# Substitutions in an antibody facing an acidic helical patch and a tryptophan-rich tail

The site on this DUF3572 domain-containing protein from Pseudorhodobacter sp. posed a mixed chemical problem. Its helical part set acidic side chains beside greasy ones, while its flexible-looking tail offered large aromatic rings and polar backbone groups. An antibody had to cover the hydrophobic surfaces while finding partners for the polar atoms it buried.

Every structure and every effect on binding described here came from computation, and none was measured.

Target sequence: MAGEKTDKARKSAETLGAQAFSWVADDADRLNAFMAMTGASPADVVKNINSAAFLGTVLDYVLTEDALVMAFCDSCNLPYAAVLQARGALPGGETWNWT

Starting antibody Fv: VH: QVQLQQSGAELARPGASVKLSCKASGYKSTYNIAQWLKQRPGQGLEWIGAILIFDGETKFTQKFKDKATLTADKSSTTAYMQLSSLASEDSAVYYCARRHITDPDTKYWGQGTTLTVSS VL: QAVVTQESALTTSPGETVTLTCRSSTGAVTTSNLANWVQEKPDHLFTGLIGGTSNRQPGVPARFSGSLIGDKAALIITGAQTEDEAIYFCALDYNNQFVFGGGTKLTVL

Backbone model:
């Protein structure tokens, strides 16, 4: 029961992450900003596009500005809280550093 | 550039409460964490706690969990700390420090707020 | 309750390399303690320098670096300058809470 709920949350987050990457890649300015923030090359993107850890870094980019969160979520009819929730279900987002 | 503005100096009597504020400009995101610190004269810094502006979730050092209440105004990106049941040991300079949740290594500091509790 | 210990004072000269250290009462400092270094200049001016043991904050001069040396976290100032005269605090994360050291007063003569 708990394992199935965690697996569903992870898979839902991976789906949202993939949607977010498609949205980022549809605009050259967003894609360039994402690559600049993460240090990712186009080759890194191609290699890692299906990685849950990579999808987490895409959501990190979206979270840098409230305007990005709103624009992405509006384009997909998602609640704005969905981005932070999805980030928490992906590698690197499970433990918040309060400090 | 991110800049933090903390509220002005406070003078209070024992037993009272005060509410300190920390407003950020230059942040484009409510996904930031406001941390609060205490510095008594001639002493080091104590970490009080933190709040995520986006949803108001908090974390406290145990010593302060009954002394401090943290809140946030999402629309103005302002963090608040209320200190209750003031005593002389609460006299200190209080700092806020802010960071984005995705960048734990880049912290911006406010100018501090001096609180004096006198009988 | 963890105690974080720093040198109370250090003196250096312009151009010298100086190392400030940060010790934990609970054992060796590791990267999981997320050592942070903060500079305090006169009139309560605080500036973050280093987070996550070694990650320099944007805008901090390259002469500031952070690392683990032996069982301690370290702030290294390579080629100290007179403007580096300040109090330096380290903070170590224990269970998502910071514990600060007492600060090191660095004098540059």
């Amino acid at each position: 029961m708990a394992g199935e709920k965690t697996d569903k949350a992870r898979k839902s987050a991976e789906t949202l992450g993939a949607q977010a990457f498609s949205w980022v890649a549809d605009d050259a300015d967003r894609l360039n900003a994402f690559m600049a923030m993460t240090g990712a090359s186009p080759a890194d993107v191609v290699k890692n596009i299906n990685s849950a850890a990579f999808l987490g870094t895409v959501l990190d980019y979206v979270l840098t500005e409230d305007a990005l969160v709103m624009a992405f979520c509006d384009s997909c009819n998602l609640p704005y809280a969905a981005v932070l929730q999805a980030r928490g279900a992906l590698p690197g987002g499970e433990t918040w550093n309060w400090t | 550039q991110v800049q933090l503005q903390q509220s002005g100096a406070e003078l209070a009597r024992p037993g009272a409460s005060v509410k300190l504020s920390c407003k950020a400009s230059g942040y484009k995101s409510t996904y930031n964490i406001a941390q609060w610190l205490k510095q008594r004269p001639g002493q080091g810094l104590e970490w009080i706690g933190a709040i995520l502006i986006f949803d108001g979730e908090t974390k406290f050092t145990q010593k302060f969990k009954d002394k401090a209440t943290l809140t946030a105004d999402k629309s103005s990106t302002t963090a608040y700390m209320q200190l209750s049941s003031l005593a002389s040991e609460d006299s200190a300079v209080y700092y806020c420090a802010r960071r984005h949740i995705t960048d734990p290594d880049t912290k911006y500091w406010g100018q501090g707020t001096t609180l004096t509790v006198s009988s | 309750q963890a105690v974080v210990t720093q040198e109370s004072a250090l003196t250096t000269s312009p151009g010298e390399t100086v190392t400030l250290t940060c010790r934990s009462s609970t054992g060796a400092v590791t990267t999981s303690n997320l050592a942070n270094w903060v500079q305090e200049k006169p009139d309560h001016l605080f500036t973050g320098l280093i987070g996550g043991t070694s990650n320099r904050q944007p805008g901090v001069p390259a002469r500031f670096s952070g690392s683990l040396i032996g069982d301690k976290a370290a702030l290294i100032i390579t080629g100290a300058q007179t403007e580096d005269e300040a109090i330096y605090f380290c903070a170590l994360d224990y269970n998502n809470q910071f514990v600060f050291g007492g600060g090191t007063k660095l004098t540059v003569l």

Numbering runs sequentially along each chain and follows no antibody scheme. Antibody residues are labelled heavy or light; all others belong to the target.

In the starting model, CDR-H1 lay against the helical patch around L63, D66 and V69. CDR-H2 surrounded the tail's W98, CDR-H3 reached both regions, and residues from both chains met at T99. Each step was built on the running best, initially this design.

## Step 1: heavy Y31R

Heavy Y31R was predicted to bind more weakly than the start. The CDR-H1 tyrosine had rested on L63, V69 and L84. Arginine kept L63 and V69, formed a salt bridge with D66 and hydrogen-bonded to the Y80 backbone, but lost L84. The new polar bonds apparently did not repay the loss of a broad ring on a hydrophobic patch, so tyrosine stayed.

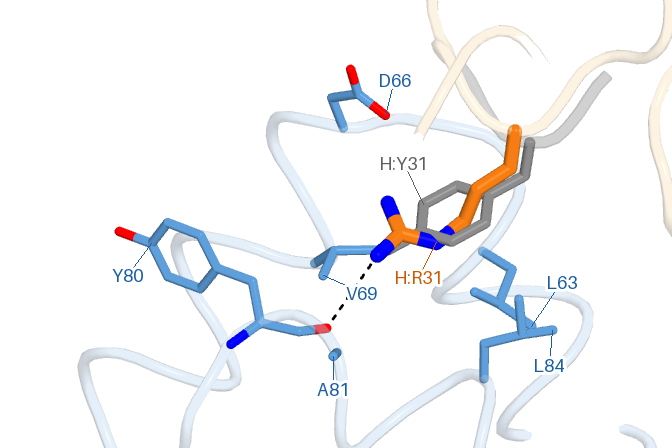
Heavy Y31R is shown near L63, D66, V69, Y80 and L84, with the old side chain gray, the new one orange and target residues blue. Here and below, any dashes link polar atoms that lie close in one sampled model; the text counts only contacts that most of the models share.

## Step 2: heavy S29G/L52V and light L34F

This combination ranked worse and was dropped. Heavy S29 in CDR-H1 had hydrogen-bonded to the L63 backbone, whereas glycine, with no hydroxyl, only grazed D66. In CDR-H2, heavy V52 kept the leucine's contact with W98 and added W96. Position 34 in light CDR-L1 remained marginal. The missing hydrogen bond was a plausible cost, but no substitution was tested separately.

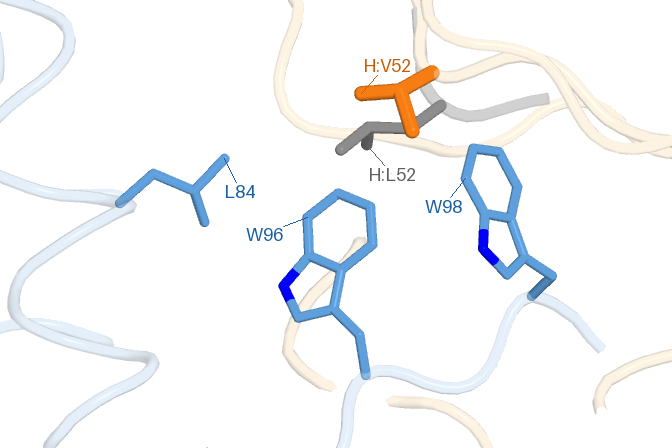
Heavy L52V is shown with target L84, W96 and W98.

## Step 3: heavy A50Y

Predicted affinity fell sharply with heavy A50Y. The small CDR-H2 alanine had sat against W98, and with tyrosine the complex could not be modelled reliably. The likeliest inference was that a large ring did not fit in the space beside the tryptophan. Alanine was kept.

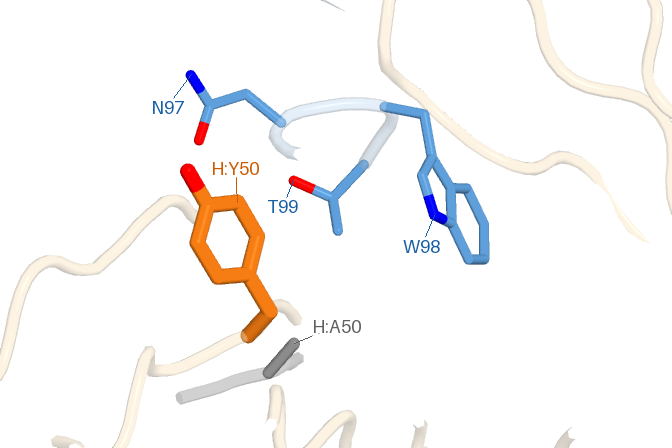
Heavy A50Y is shown with target N97, W98 and T99.

## Step 4: heavy K59Y

Heavy K59Y was computed to be strongly unfavorable and was not kept. The CDR-H2 lysine had lain against W98, as its long hydrocarbon stem allows, while tyrosine touched W96 instead. Heavy A50 also lost W98, and heavy Q35 lost both its packing and its hydrogen bond at T99. In this background, the ring seemed to unseat the tail.

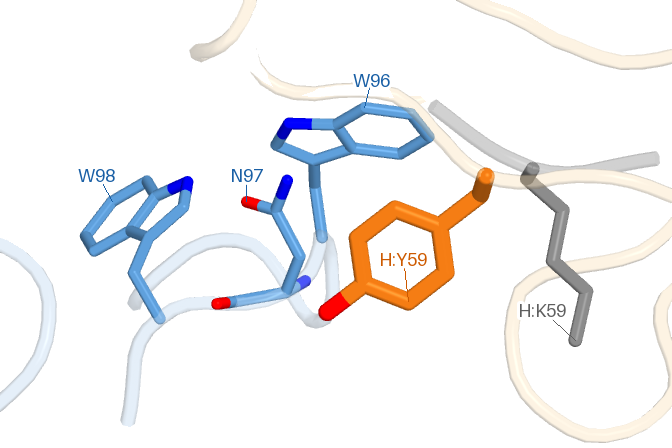
Heavy K59Y is shown with target W96, N97 and W98.

## Step 5: heavy I51S

With heavy I51S, predicted affinity was essentially unchanged. Isoleucine and serine alike merely brushed W98, so this CDR-H2 side chain probably contributed little to the interface, despite lying between residues that did. The starting design remained the running best.

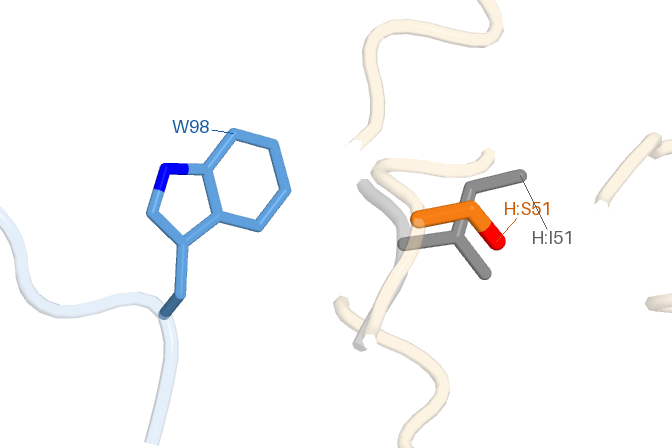
Heavy I51S is shown with target W98.

## Step 6: heavy I101Y/K107E and light F98N

These substitutions together were predicted to be harmful and were discarded. In CDR-H3, heavy Y101 added L84 to the isoleucine's contact with W96, but heavy E107 gave up the lysine's hydrogen bond to the T99 backbone. Light N98 in CDR-L3 still touched T99. Heavy Q35 and light N96 also lost their hydrogen bonds to the tail backbone. Weaker polar anchoring may have outweighed the added packing, though the blame could not be divided.

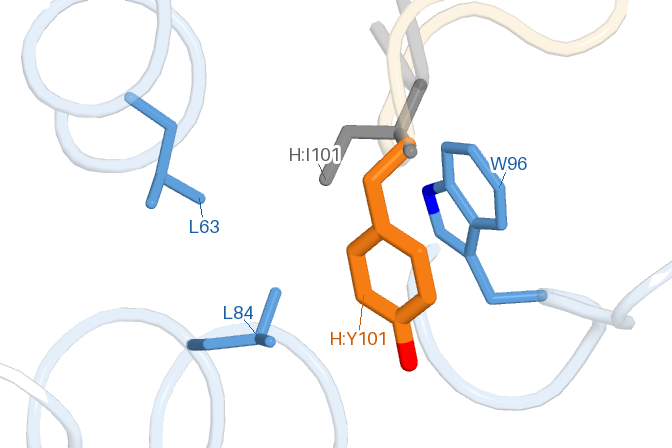
Heavy I101Y is shown with target L63, L84 and W96.

## Step 7: heavy T102E

Heavy T102E was predicted to be harmless, but offered no gain and was not adopted. The CDR-H3 threonine had touched D60 and L63. Glutamate kept both and reached T64, while bringing its negative charge close to D60. Nearby, heavy K28 let go of E65 and D66, heavy S29 moved its hydrogen bond from L63 to D66, and heavy H100 gained one to the T64 backbone. The gains and losses may simply have cancelled.

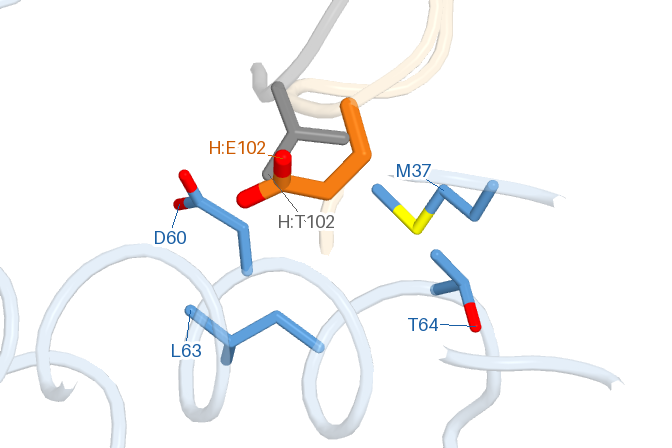
Heavy T102E is shown with target M37, D60, L63 and T64.

## Step 8: heavy S29F/T58V and light L34Y

This variant ranked far worse and was set aside. No trustworthy pose emerged, leaving no new contacts to interpret. Heavy T58 in CDR-H2 and light L34 had been only peripheral, whereas heavy S29 had bonded to the L63 backbone. That made the bulky phenylalanine a reasonable suspect, but no more than a suspect.

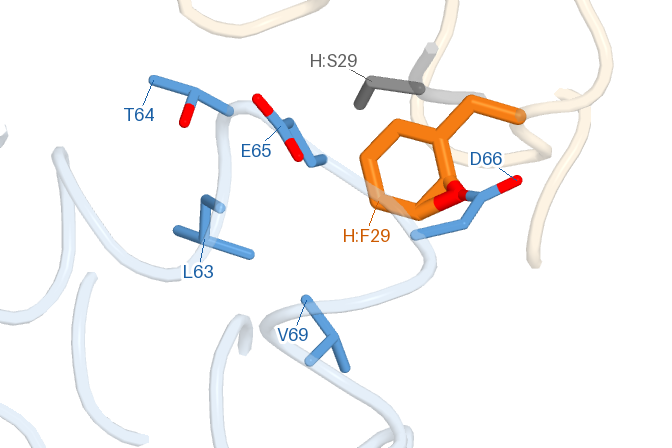
Heavy S29F is shown with target L63, T64, E65, D66 and V69.

## Step 9: heavy Y31V/I33Y/E57Y

Much weaker binding was predicted for this set, which was also rejected. Again the model could not place the antibody with confidence. The substitutions had shrunk the side chain covering L63, V69 and L84 and put rings at heavy 33 and 57, both of which had contacted W98. Lost coverage, crowding or both could have been responsible.

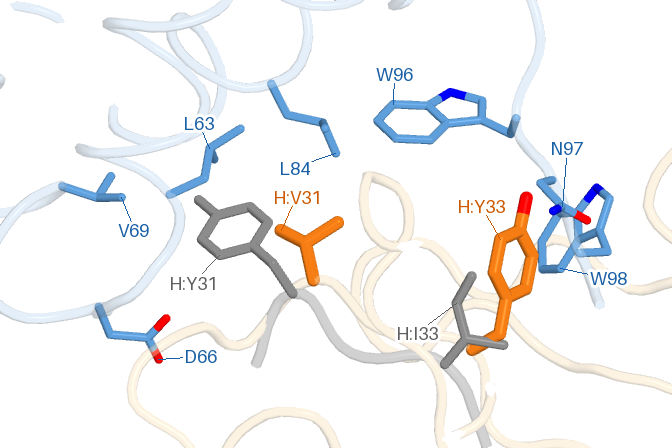
Heavy Y31V/I33Y, laid onto the earlier design's pose, is shown with target L63, V69, L84 and W98.

## Step 10: heavy R99H

Predicted affinity rose with heavy R99H, which became the running best. At the base of CDR-H3, arginine had hydrogen-bonded to the N97 backbone. Histidine preserved that bond and also settled against T99. Heavy P104 gained contact with N97, although light N96 lost its hydrogen bond to the W98 backbone. A compact polar ring probably fitted the tail more closely than a long, charged chain.

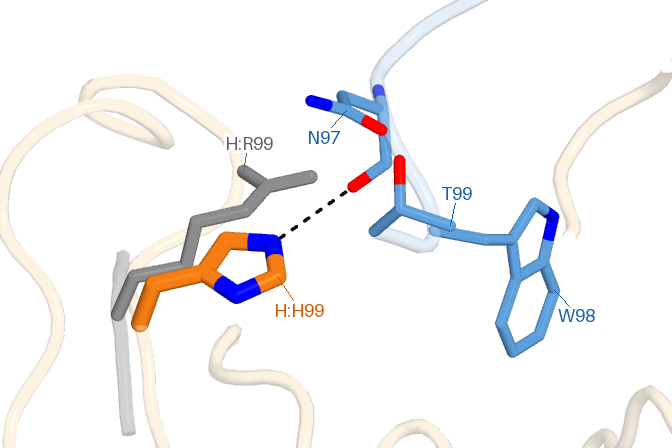
Heavy R99H is shown with target N97, W98 and T99.

## Step 11: heavy S29Y

Heavy S29Y ranked worse than the new running best, so serine stayed. Tyrosine leaned on E65 in place of the serine's hydrogen bond to the L63 backbone. Heavy K28 lost E65 and D66, and heavy H100 shifted its packing from L63 to T64. Step 7 had tolerated similar losses, but with replacement hydrogen bonds that were absent here. A small hydroxyl side chain therefore seemed to suit this position.

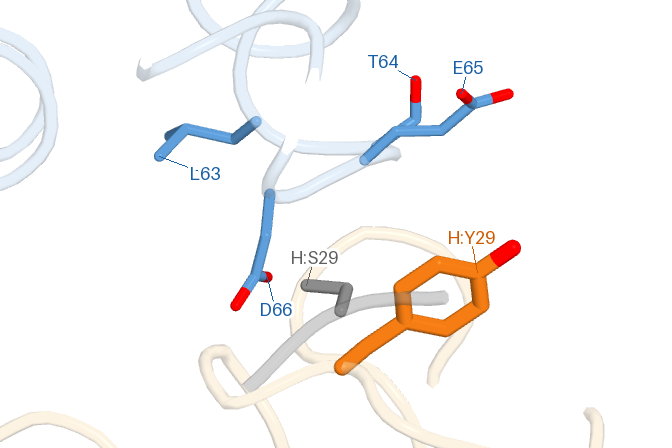
Heavy S29Y is shown with target L63, T64, E65 and D66.

## Step 12: heavy A50V/F54V and light F98L

This trio was computed to be favorable and was carried forward with heavy R99H. Heavy V50 still met W98, and light L98 still met T99. Heavy V54 in CDR-H2 lost the phenylalanine's contacts with A81 and L84. Heavy I101 traded packing on W96 for a backbone hydrogen bond to N97, while heavy Q35 and W47 stopped packing against T99.

With so much packing lost, the contacts did not fully explain the gain, and no single substitution could be credited. Position 50 had, however, accommodated valine, in contrast to tyrosine in step 3.

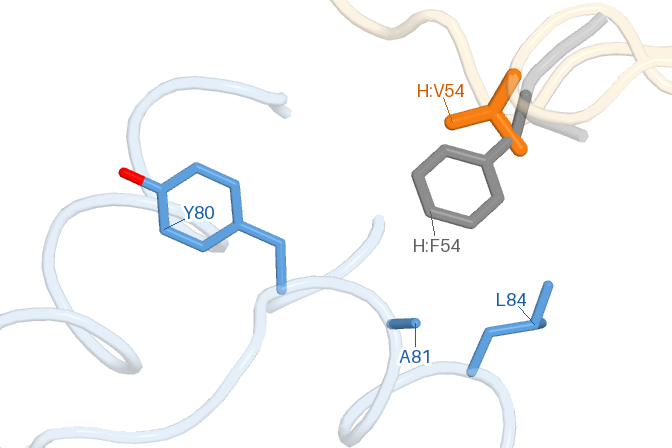
Heavy F54V is shown with target Y80, A81 and L84.

## Step 13: heavy S29D/I33T/P104Q

Predicted affinity dropped steeply, and the running best was unchanged. Heavy D29 lost the serine's hold on L63 and E65 and placed a negative charge near D66. Heavy T33 kept contact with W98 and added a hydrogen bond to its backbone, while heavy Q104 lost the proline's contact with N97. Heavy T30 and Y31 gained contacts with Y80 as heavy K28 left E65 and D66. Repulsion may have displaced CDR-H1, although the aspartate was never tested alone.

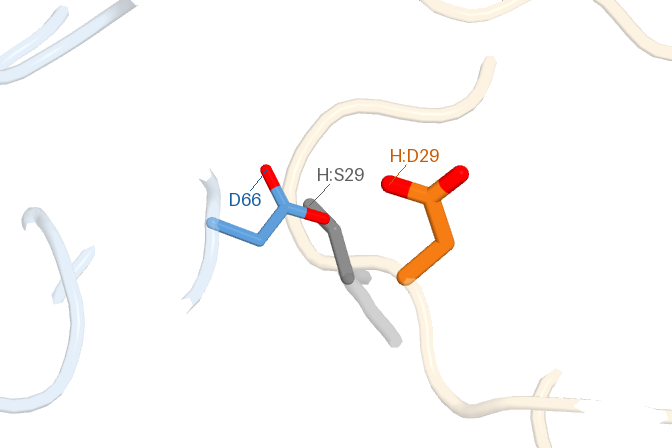
Heavy S29D is shown with target D66, with the old binder laid onto the new pose.

## Step 14: heavy I33F/I51L/K59Y

The design carrying these substitutions was predicted to bind more weakly and was not retained. Heavy F33 and Y59 both contacted W98, as their predecessors had, and heavy L51 stayed marginal. Heavy I101 returned to W96 and lost its backbone hydrogen bond to N97. Unlike in step 4, tyrosine 59 kept W98, so losing that contact could not explain both results. Extra rings may have subtly misaligned the tail.

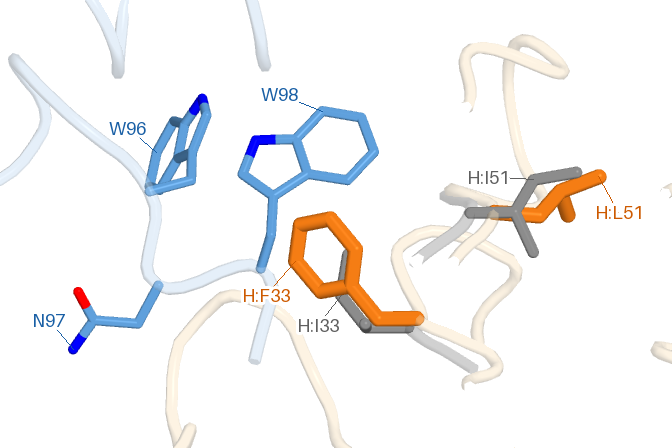
Heavy I33F/I51L is shown with target W96, N97 and W98.

## Step 15: heavy T30L/T102S/P104R

This combination was computed to be highly unfavorable and was left out. In CDR-H1, heavy L30 kept its backbone hydrogen bond to D66 and reached V69 and Y80, but lacked the threonine hydroxyl that had also bonded to D66. Heavy S102 lost D60, while heavy R104 still touched N97. Heavy K28 lost E65 and D66, and heavy S29 its bond to L63. As in step 13, CDR-H1 gained contacts toward Y80 at the expense of polar ones, though the responsible substitution was not isolated.

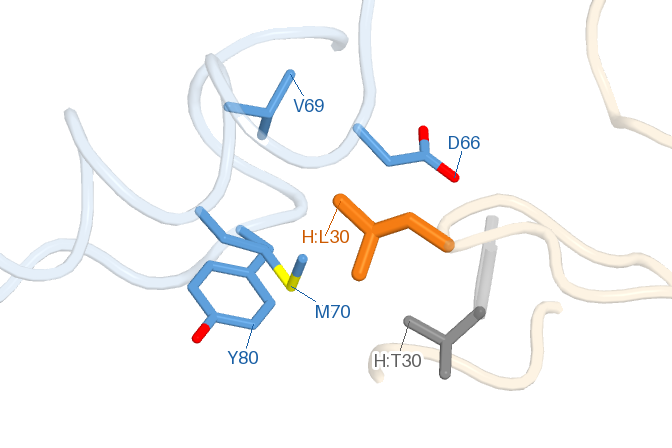
Heavy T30L is shown with target D66, V69, M70 and Y80, with the old binder laid onto the new pose.

## The overall best design

The best design came from step 12 and carried heavy A50V/F54V/R99H and light F98L. It ranked better than the start, and its interface was modelled with confidence.

Final sequence: VH: QVQLQQSGAELARPGASVKLSCKASGYKSTYNIAQWLKQRPGQGLEWIGVILIVDGETKFTQKFKDKATLTADKSSTTAYMQLSSLASEDSAVYYCARHHITDPDTKYWGQGTTLTVSS VL: QAVVTQESALTTSPGETVTLTCRSSTGAVTTSNLANWVQEKPDHLFTGLIGGTSNRQPGVPARFSGSLIGDKAALIITGAQTEDEAIYFCALDYNNQLVFGGGTKLTVL

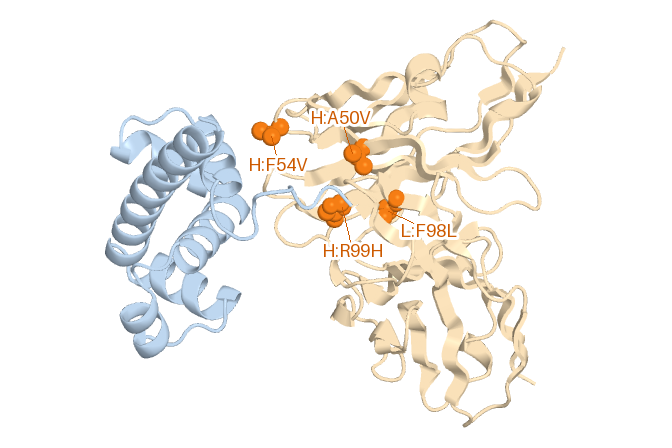
The whole final complex is shown with the target pale blue, the binder pale orange and side chains that differ from the start as orange spheres.

## What this target wants from a binder

At the helical patch, the predictions favored small hydroxyl side chains at heavy 29 and 30, bonding to the L63 backbone and D66, and tyrosine at heavy 31 covering L63, V69 and L84. Heavy K28 added a salt bridge to E65 in the final model, and heavy H100 bonded to the L63 backbone.

At the tail, they favored non-aromatic packing around W98 from heavy I33, V50, L52, E57 and K59. Polar partners held N97 and T99: heavy Q35, H99 and K107, the heavy I101 backbone and light D93. Histidine at heavy 99 was the only substitution predicted to help on its own. Heavy 51 and 102 tolerated serine and glutamate respectively, and the ring at heavy 54 appeared dispensable.

The predictions argued against new aromatic rings around W98, bulk at heavy 29 and arginine at heavy 31. More tentatively, they disfavored an acid facing D66 from heavy 29, and giving up hydrogen bonds to D66 or the tail in exchange for more packing.